# Mutating a nanobody against a winged helix-turn-helix regulator

Our target is a winged helix-turn-helix transcriptional regulator from Gemmatimonadota.

Target sequence: MSGVPVESESPHVKETARMLRCLGHPVRLCILDLLERRGELTVGEIHDALDLEQAAASQHLNLMRDRGILARRKEGVNAYYRIGDDRALKVLACIRSGQP

Starting nanobody, numbered sequentially along the chain: QVQLQESGGGLVQAGSSLRLACAATGSIAGADSVGWYRQAPGKQRGMVAIIYYVGYINYADSVKGRFTISRDNAKNTVYLQMNSLKPEDTATYYCHAAIYGSRGGRRGTYHYWGQGTQVTVSS

A model of the two together, with the target as the first chain:
């Protein structure tokens, strides 16, 4: 079945697959790109940038955070999202191949 | 700083096509998004089409299938191909570019707008 002789159900493999499935969405890839280029953004900045309802933007961000792709921090009254997984950066680099 | 100038607007009959161009000074290749907004008299300015750095494109539902946004980074230009024009598309069309988040030590989104070009579609 598989050419890999190790445990096919390891928690690491399952988590990685879940992360990659999450990134299989054009809006979430765009969020990833924005955050890498700019470091961190608030929910408000993201929903404005993508022309999304704030609830829809929050749903994407929560899913990406739950998968470990993004991290959230507070500074004063603001909550900021940033990329929290170096593997997501490698996916983004692959996507950017051929970009201007 | 980025400065934007639109061209290609005009008066046309319904069903016609127009192509808008937005020439930029300063590079738009590094902008997080570039796009088109429109404003009809008495209405708020609304999104028409946005193309993001990664290549994702967002269209307003009212223009999907009829309008196509593109960019040419070598010419520093953004285009809006508008097909099957309707009277409801009558508006001033504005080119827009944005850089989100922090820039040069200042927090916030930087918006760059053109002067606008009028598109009028008669029935």
């Amino acid at each position: 079945m598989s050419g890999v002789p190790v445990e096919s159900e390891s928690p690491h493999v399952k988590e990685t697959a879940r992360m990659l499935r999450c990134l299989g969405h054009p809006v979430r890839l765009c969020i990833l790109d924005l955050l890498e280029r700019r470091g961190e953004l608030t929910v408000g900045e993201i929903h404005d940038a993508l022309d999304l309802e704030q609830a829809a933007a929050s749903q994407h961000l929560n899913l990406m955070r739950d998968r470990g792709i993004l991290a959230r921090r507070k500074e004063g009254v603001n909550a900021y999202y940033r990329i929290g997984d170096d593997r997501a950066l490698k996916v983004l680099a692959c996507i950017r191949s051929g970009q201007p | 700083q980025v400065q934007l100038q639109e061209s290609g607007g005009g008066l046309v009959q319904a069903g016609s096509s127009l192509r808008l161009a937005c020439a930029a000074t300063g590079s738009i290749a590094g902008a997080d998004s570039v796009g088109w907004y429109r404003q009809a008299p008495g209405k708020q300015r609304g999104m028409v089409a946005i193309i993001y750095y990664v290549g994702y494109i967002n269209y307003a539902d009212s223009v999907k299938g009829r309008f196509t946004i593109s960019r040419d980074n070598a010419k520093n230009t953004v285009y809006l191909q508008m097909n099957s024009l309707k009277p409801e598309d009558t508006a001033t069309y504005y080119c827009h570019a944005a850089i989100y988040g922090s820039r040069g030590g200042r927090r916030g989104t930087y918006h760059y707008w053109g002067q606008g070009t009028q598109v009028t579609v008669s029935s």

All the structures and binding outcomes here are computational predictions, and none has been measured.

## Trial 1: D32W

We begin in CDR1 with D32W, which ranks far lower than the starting design, our first parent sequence. The binder's aspartate lies against target L34 and forms salt bridges with target R37 and R38. With tryptophan there, the nanobody cannot be placed reliably on the target, so we have no new contacts to read. Perhaps the double ring is too bulky for this spot.

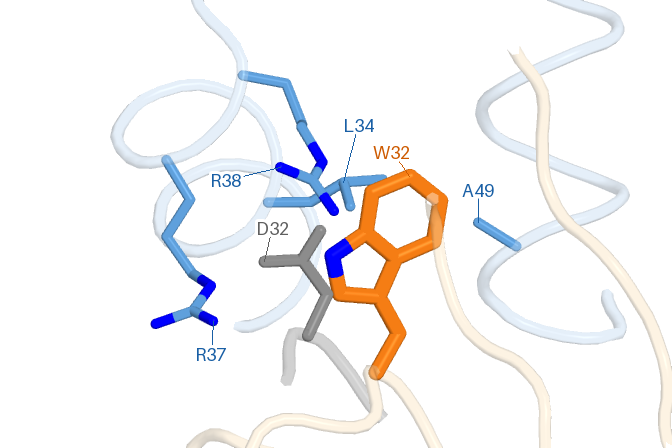
D32W, with the old side chain in gray, the new one in orange, and target L34, R37, R38 and A49 in blue. Dashes in these pictures mark polar contacts in a single prediction; the text counts only contacts that most of the models share.

## Trial 2: Y52S

In CDR2, Y52S ranks far lower than the parent sequence. The tyrosine reaches across target C30, A49 and L50 and hydrogen-bonds to the backbone of A49. The serine variant has no dependable binding mode. Serine keeps a hydroxyl, but it is probably too short to cover that surface.

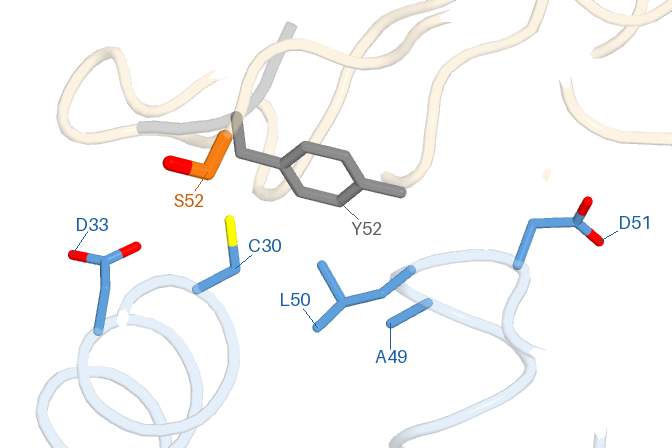
Y52S beside target C30, D33, A49, L50 and D51.

## Trial 3: V54D

Two residues along, V54D ranks far lower. The binder's valine rests against target C30 and D33, and with aspartate the placement becomes uncertain. We can infer that this site suits a compact nonpolar group, and that an acid next to the target's D33 is a poor substitute.

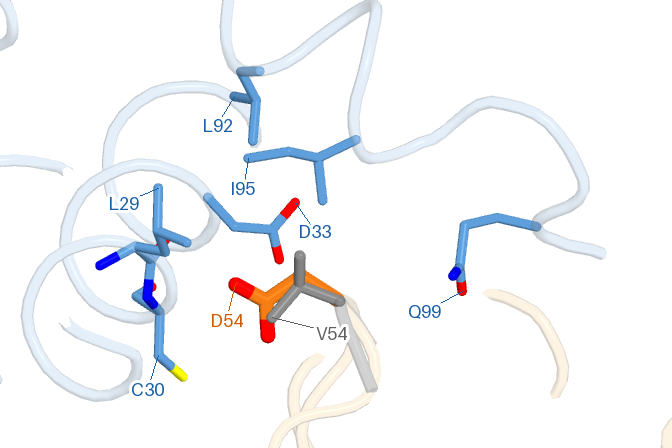
V54D, laid onto the parent's pose, with target L29, C30, D33, L92, I95 and Q99.

## Trial 4: Y52G

Now take Y52G, which also ranks far lower. Glycine removes the whole side chain that meets target C30, A49 and L50, and no trustworthy complex emerges. Together with the serine result, this suggests that the tyrosine is an anchor.

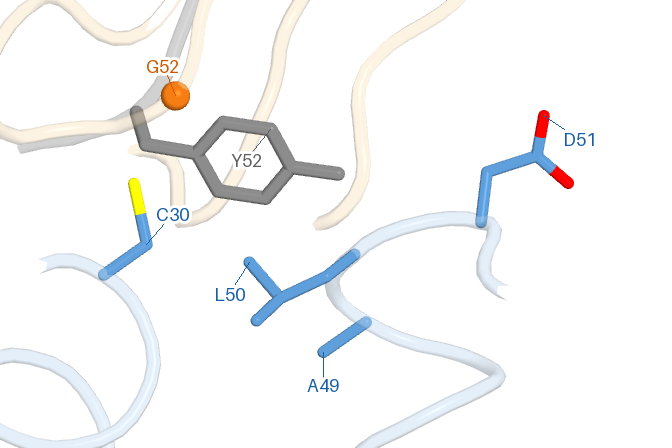
Y52G with target C30, A49, L50 and D51.

## Trial 5: V54R

With V54R, the design ranks far lower. You might expect arginine to pair with target D33, which the valine touches along with C30, but the prediction settles on no clear arrangement. Since both charges fare badly, the valine's modest size and nonpolar character are probably what count.

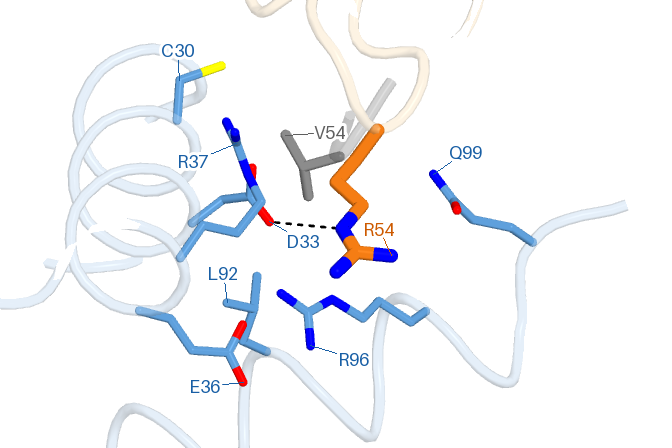
V54R among target C30, D33, E36, R37 and R96.

## Trial 6: Y100F

Moving to CDR3, Y100F ranks far higher and becomes the parent sequence. The tyrosine touches target A49, whereas the phenylalanine lies against target R38, L41 and E45. Without its hydroxyl, the ring may sit more comfortably against the leucine and the carbon stems of those charged side chains.

The whole nanobody shifts, too. Its framework Y37 gains a hydrogen bond to target D51, its I50 meets that same aspartate, and its Y52 hydrogen-bonds to the backbone of target L50. In exchange, binder M47 leaves target D51, binder G30 loses its backbone hydrogen bond to target R37, and binder D32 stops packing against target R38, though the salt bridge stays. The gain may therefore owe as much to the new seating as to the ring itself.

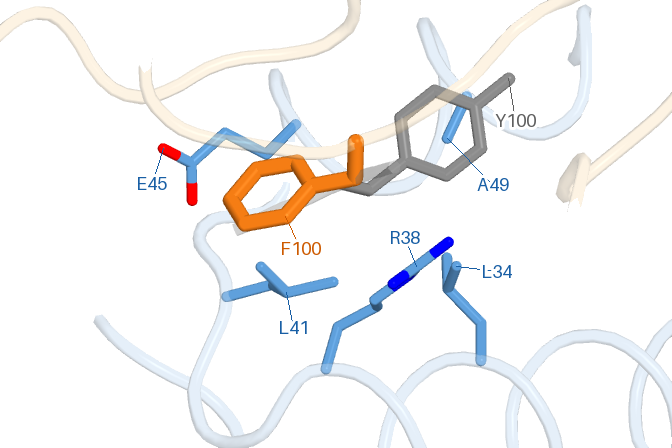
Y100F with target L34, R38, L41, E45 and A49.

## Trial 7: Y53D

Y53D, in CDR2, ranks far lower than the new parent sequence. The binder's tyrosine leans on target R37. An aspartate could in principle pair with that arginine, yet the variant has no convincing docked position. A broad aromatic face likely serves better here than a short acid.

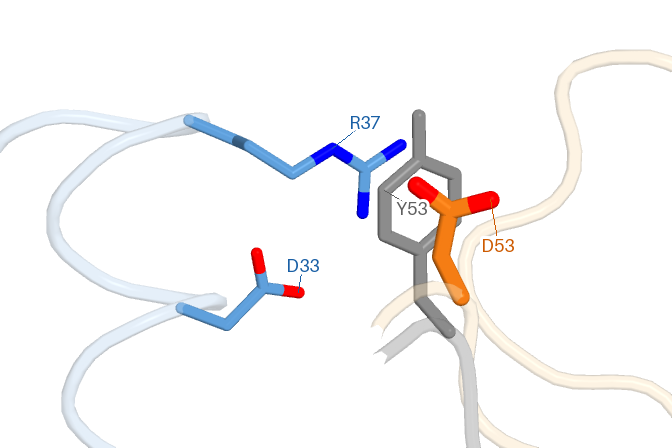
Y53D next to target D33 and R37.

## Trial 8: V54Y

Next is V54Y, and it ranks far lower. Like valine, the tyrosine touches target D33 and makes a backbone hydrogen bond to target Q99, but it gives up target C30 and reaches L29 and I95. Those new contacts evidently do not compensate, which again points to a close fit for a small hydrophobic side chain at C30.

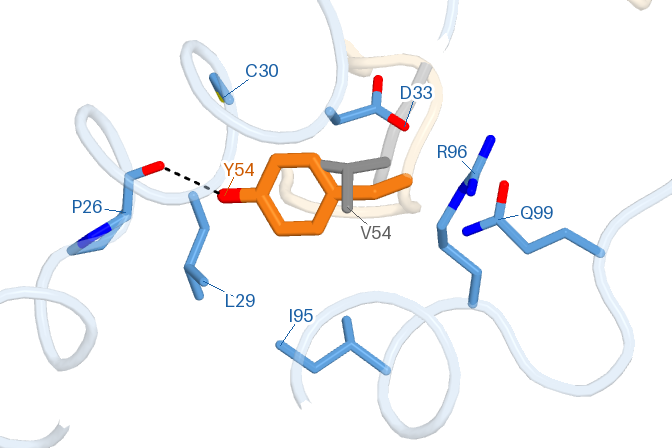
V54Y among target L29, C30, D33, I95 and Q99.

## Trial 9: Y56I

Y56I ranks about level with the parent sequence, so we keep tyrosine. In this CDR2 position the ring covers target P26 and C30, and isoleucine covers both and adds L29. This helical patch seems to accept hydrophobic bulk whether or not it is aromatic.

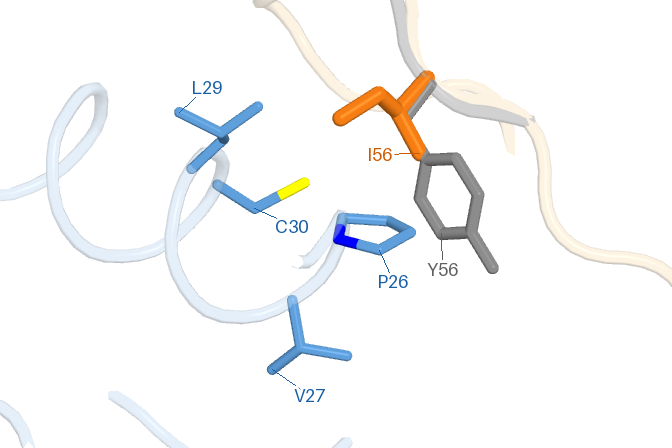
Y56I with target P26, V27, L29 and C30.

## Trial 10: G55D

Next door, G55D ranks lower. The glycine only grazes target Q99, while aspartate hydrogen-bonds to it. Binder Y53 also gains a contact with target D33 and a backbone hydrogen bond to Q99. The contacts therefore do not explain the drop, but one possibility is that CDR2 needs a backbone shape that glycine adopts most easily.

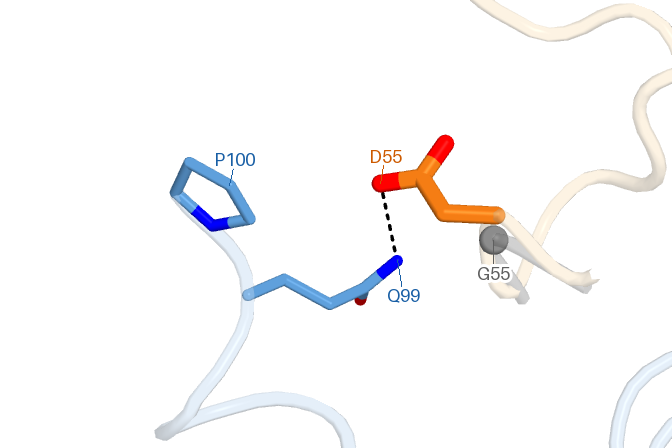
G55D near target Q99 and P100.

## Trial 11: G55A

G55A adds just a methyl group, and it ranks far lower. Alanine, like glycine, makes only glancing contact with target Q99. A backbone preference for glycine would fit both mutations here, with aspartate's hydrogen bond perhaps repaying part of the cost.

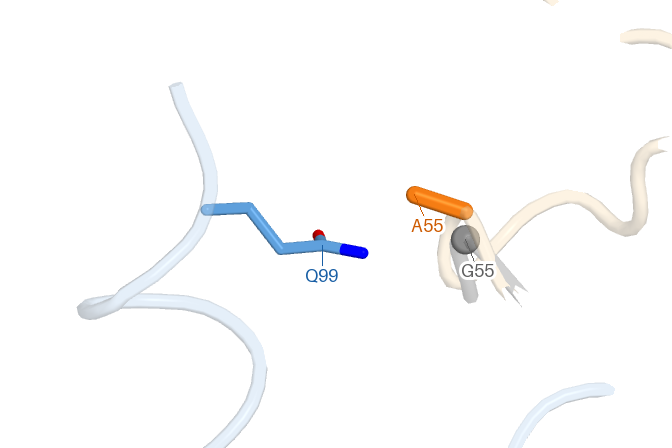
G55A beside target Q99.

## Trial 12: D32L

Back in CDR1, D32L leaves the ranking essentially unchanged and is not kept. Leucine gives up the salt bridges to target R37 and R38, stays against L34 and extends to A49 and L50. Meanwhile, the backbone hydrogen bond of binder G30 moves from target R38 to R37, binder Y53 meets target D33, and binder T109 hydrogen-bonds to target R38.

In this parent sequence, then, the salt bridges are replaceable, plausibly because nonpolar packing and these adjustments make up for them.

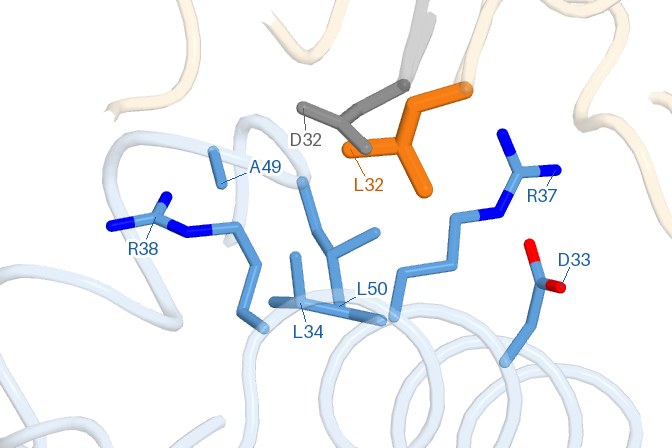
D32L with target L34, R37, R38, A49 and L50.

## Trial 13: T109I

T109I, in CDR3, ranks neither higher nor lower, and threonine stays. Either side chain rests on target A49. In the variant, binder A98 also touches that alanine and binder S33 hydrogen-bonds to its backbone, so extra contacts alone do not guarantee a higher rank.

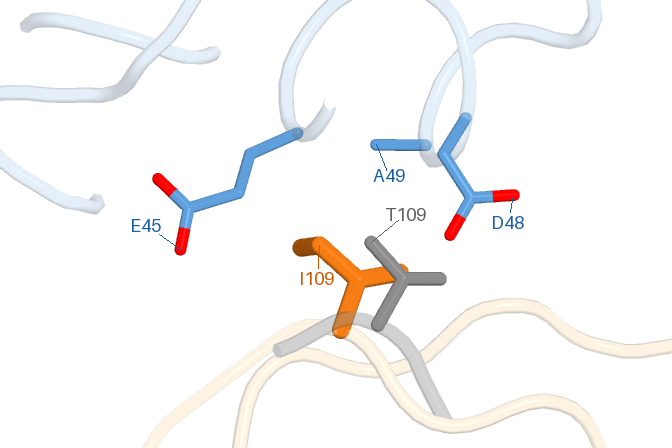
T109I near target E45, D48 and A49.

## Trial 14: S33R

S33R, in CDR1, ranks higher, and we carry it forward alongside Y100F. The serine hardly reaches target A49. Arginine hydrogen-bonds to the backbones of target D48 and A49 and lies along A49, L50 and D51.

This is where a target helix ends and a loop begins. Backbone carbonyls at such a helix end often have room for hydrogen-bond donors, and the nearby side chains here are acidic. A long, positively charged donor plausibly suits both features.

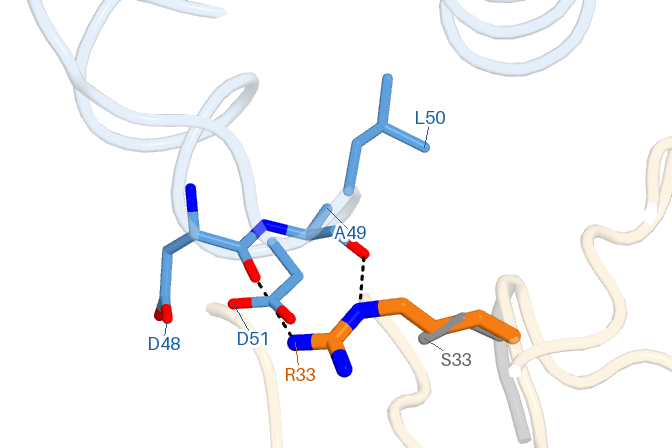
S33R with target D48, A49, L50 and D51.

## Trial 15: Y56T

Against this parent sequence, Y56T ranks lower. Threonine touches target P26 and C30 just as tyrosine does, so the contact partners give no explanation. It is smaller than tyrosine and more polar than isoleucine, and may offer too little hydrophobic surface.

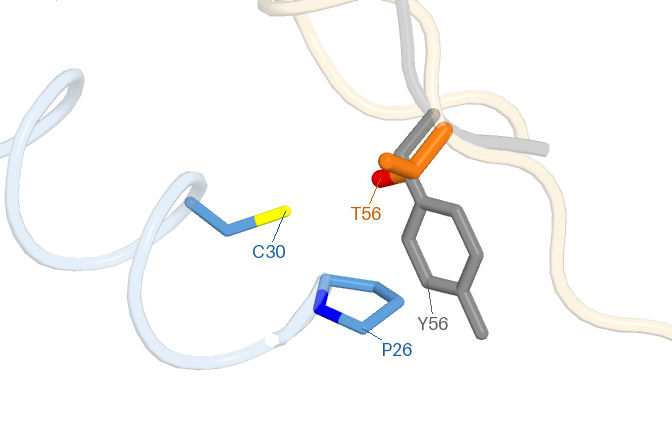
Y56T beside target P26 and C30.

## Trial 16: Y56W

At the same position, Y56W ranks about the same as the parent sequence and is set aside. Tryptophan keeps target P26 and C30 and adds V27. It appears that once this patch is adequately covered, a larger ring brings nothing further.

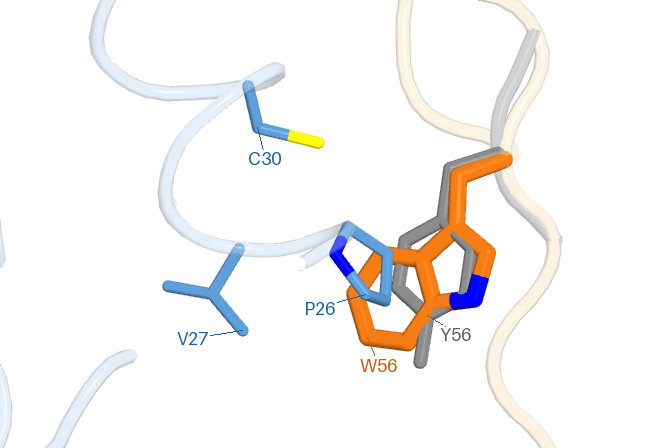
Y56W with target P26, V27 and C30.

## Trial 17: H111R

In CDR3, H111R makes no real difference to the ranking, so histidine remains. The histidine hydrogen-bonds to target D48, while arginine forms a salt bridge with it and bonds to its backbone. Binder I50, however, loses touch with target D51. These changes may cancel, or the added charge pair may simply be worth little.

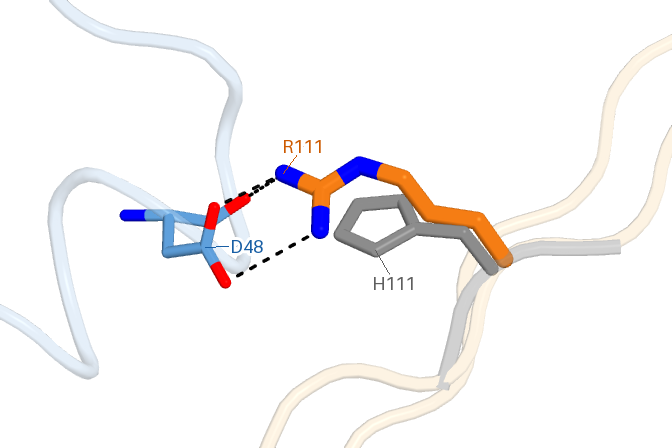
H111R next to target D48.

## Trial 18: G30I

G30I, in CDR1, ranks on a par with the parent sequence and is not adopted. Both residues make a backbone hydrogen bond to target R38. The isoleucine side chain finds no partner on the target, which probably explains why it matters so little.

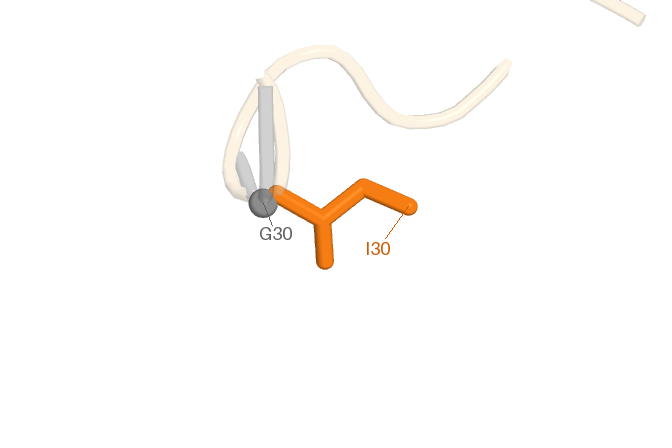
G30I, with no target residue close enough to be drawn.

## What this target wants from a binder

The best design overall is Y100F/S33R. It ranks far higher than the start, and its interface is predicted with confidence.

Final sequence: QVQLQESGGGLVQAGSSLRLACAATGSIAGADRVGWYRQAPGKQRGMVAIIYYVGYINYADSVKGRFTISRDNAKNTVYLQMNSLKPEDTATYYCHAAIFGSRGGRRGTYHYWGQGTQVTVSS

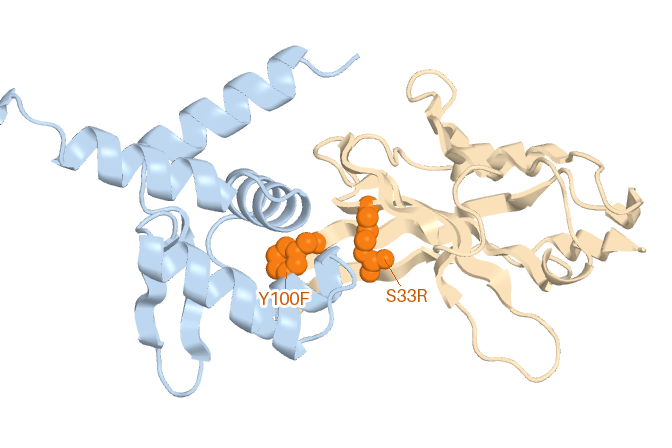
The final complex, with the target in pale blue, the binder in pale orange and the Y100F/S33R side chains as orange spheres.

The predictions favor phenylalanine over tyrosine at binder position 100, against target R38, L41 and E45. At binder position 33 they favor arginine, donating hydrogen bonds to the target backbone at D48 and A49. In CDR2 they favor the ring of Y52 on target C30 and L50, the ring of Y53 on target R37, compact V54 on target C30 and D33, and glycine at 55.

There is more freedom elsewhere. Binder position 56 accepts tyrosine, isoleucine or tryptophan over target P26 and C30, and position 32 accepts either salt-bridging aspartate or nonpolar leucine. Positions 30, 109 and 111 each tolerate the one alternative tried. Binder Y37 and I50 at target D51, and binder R107 at target E40 and E45, complete the modelled interface, though no trial tests them.

For predicted binding, the changes to avoid in the binder are shrinking Y52, swapping Y53 for an acid, putting charge or bulk at 54, and adding a side chain at 55, along with threonine at 56 and tryptophan at 32.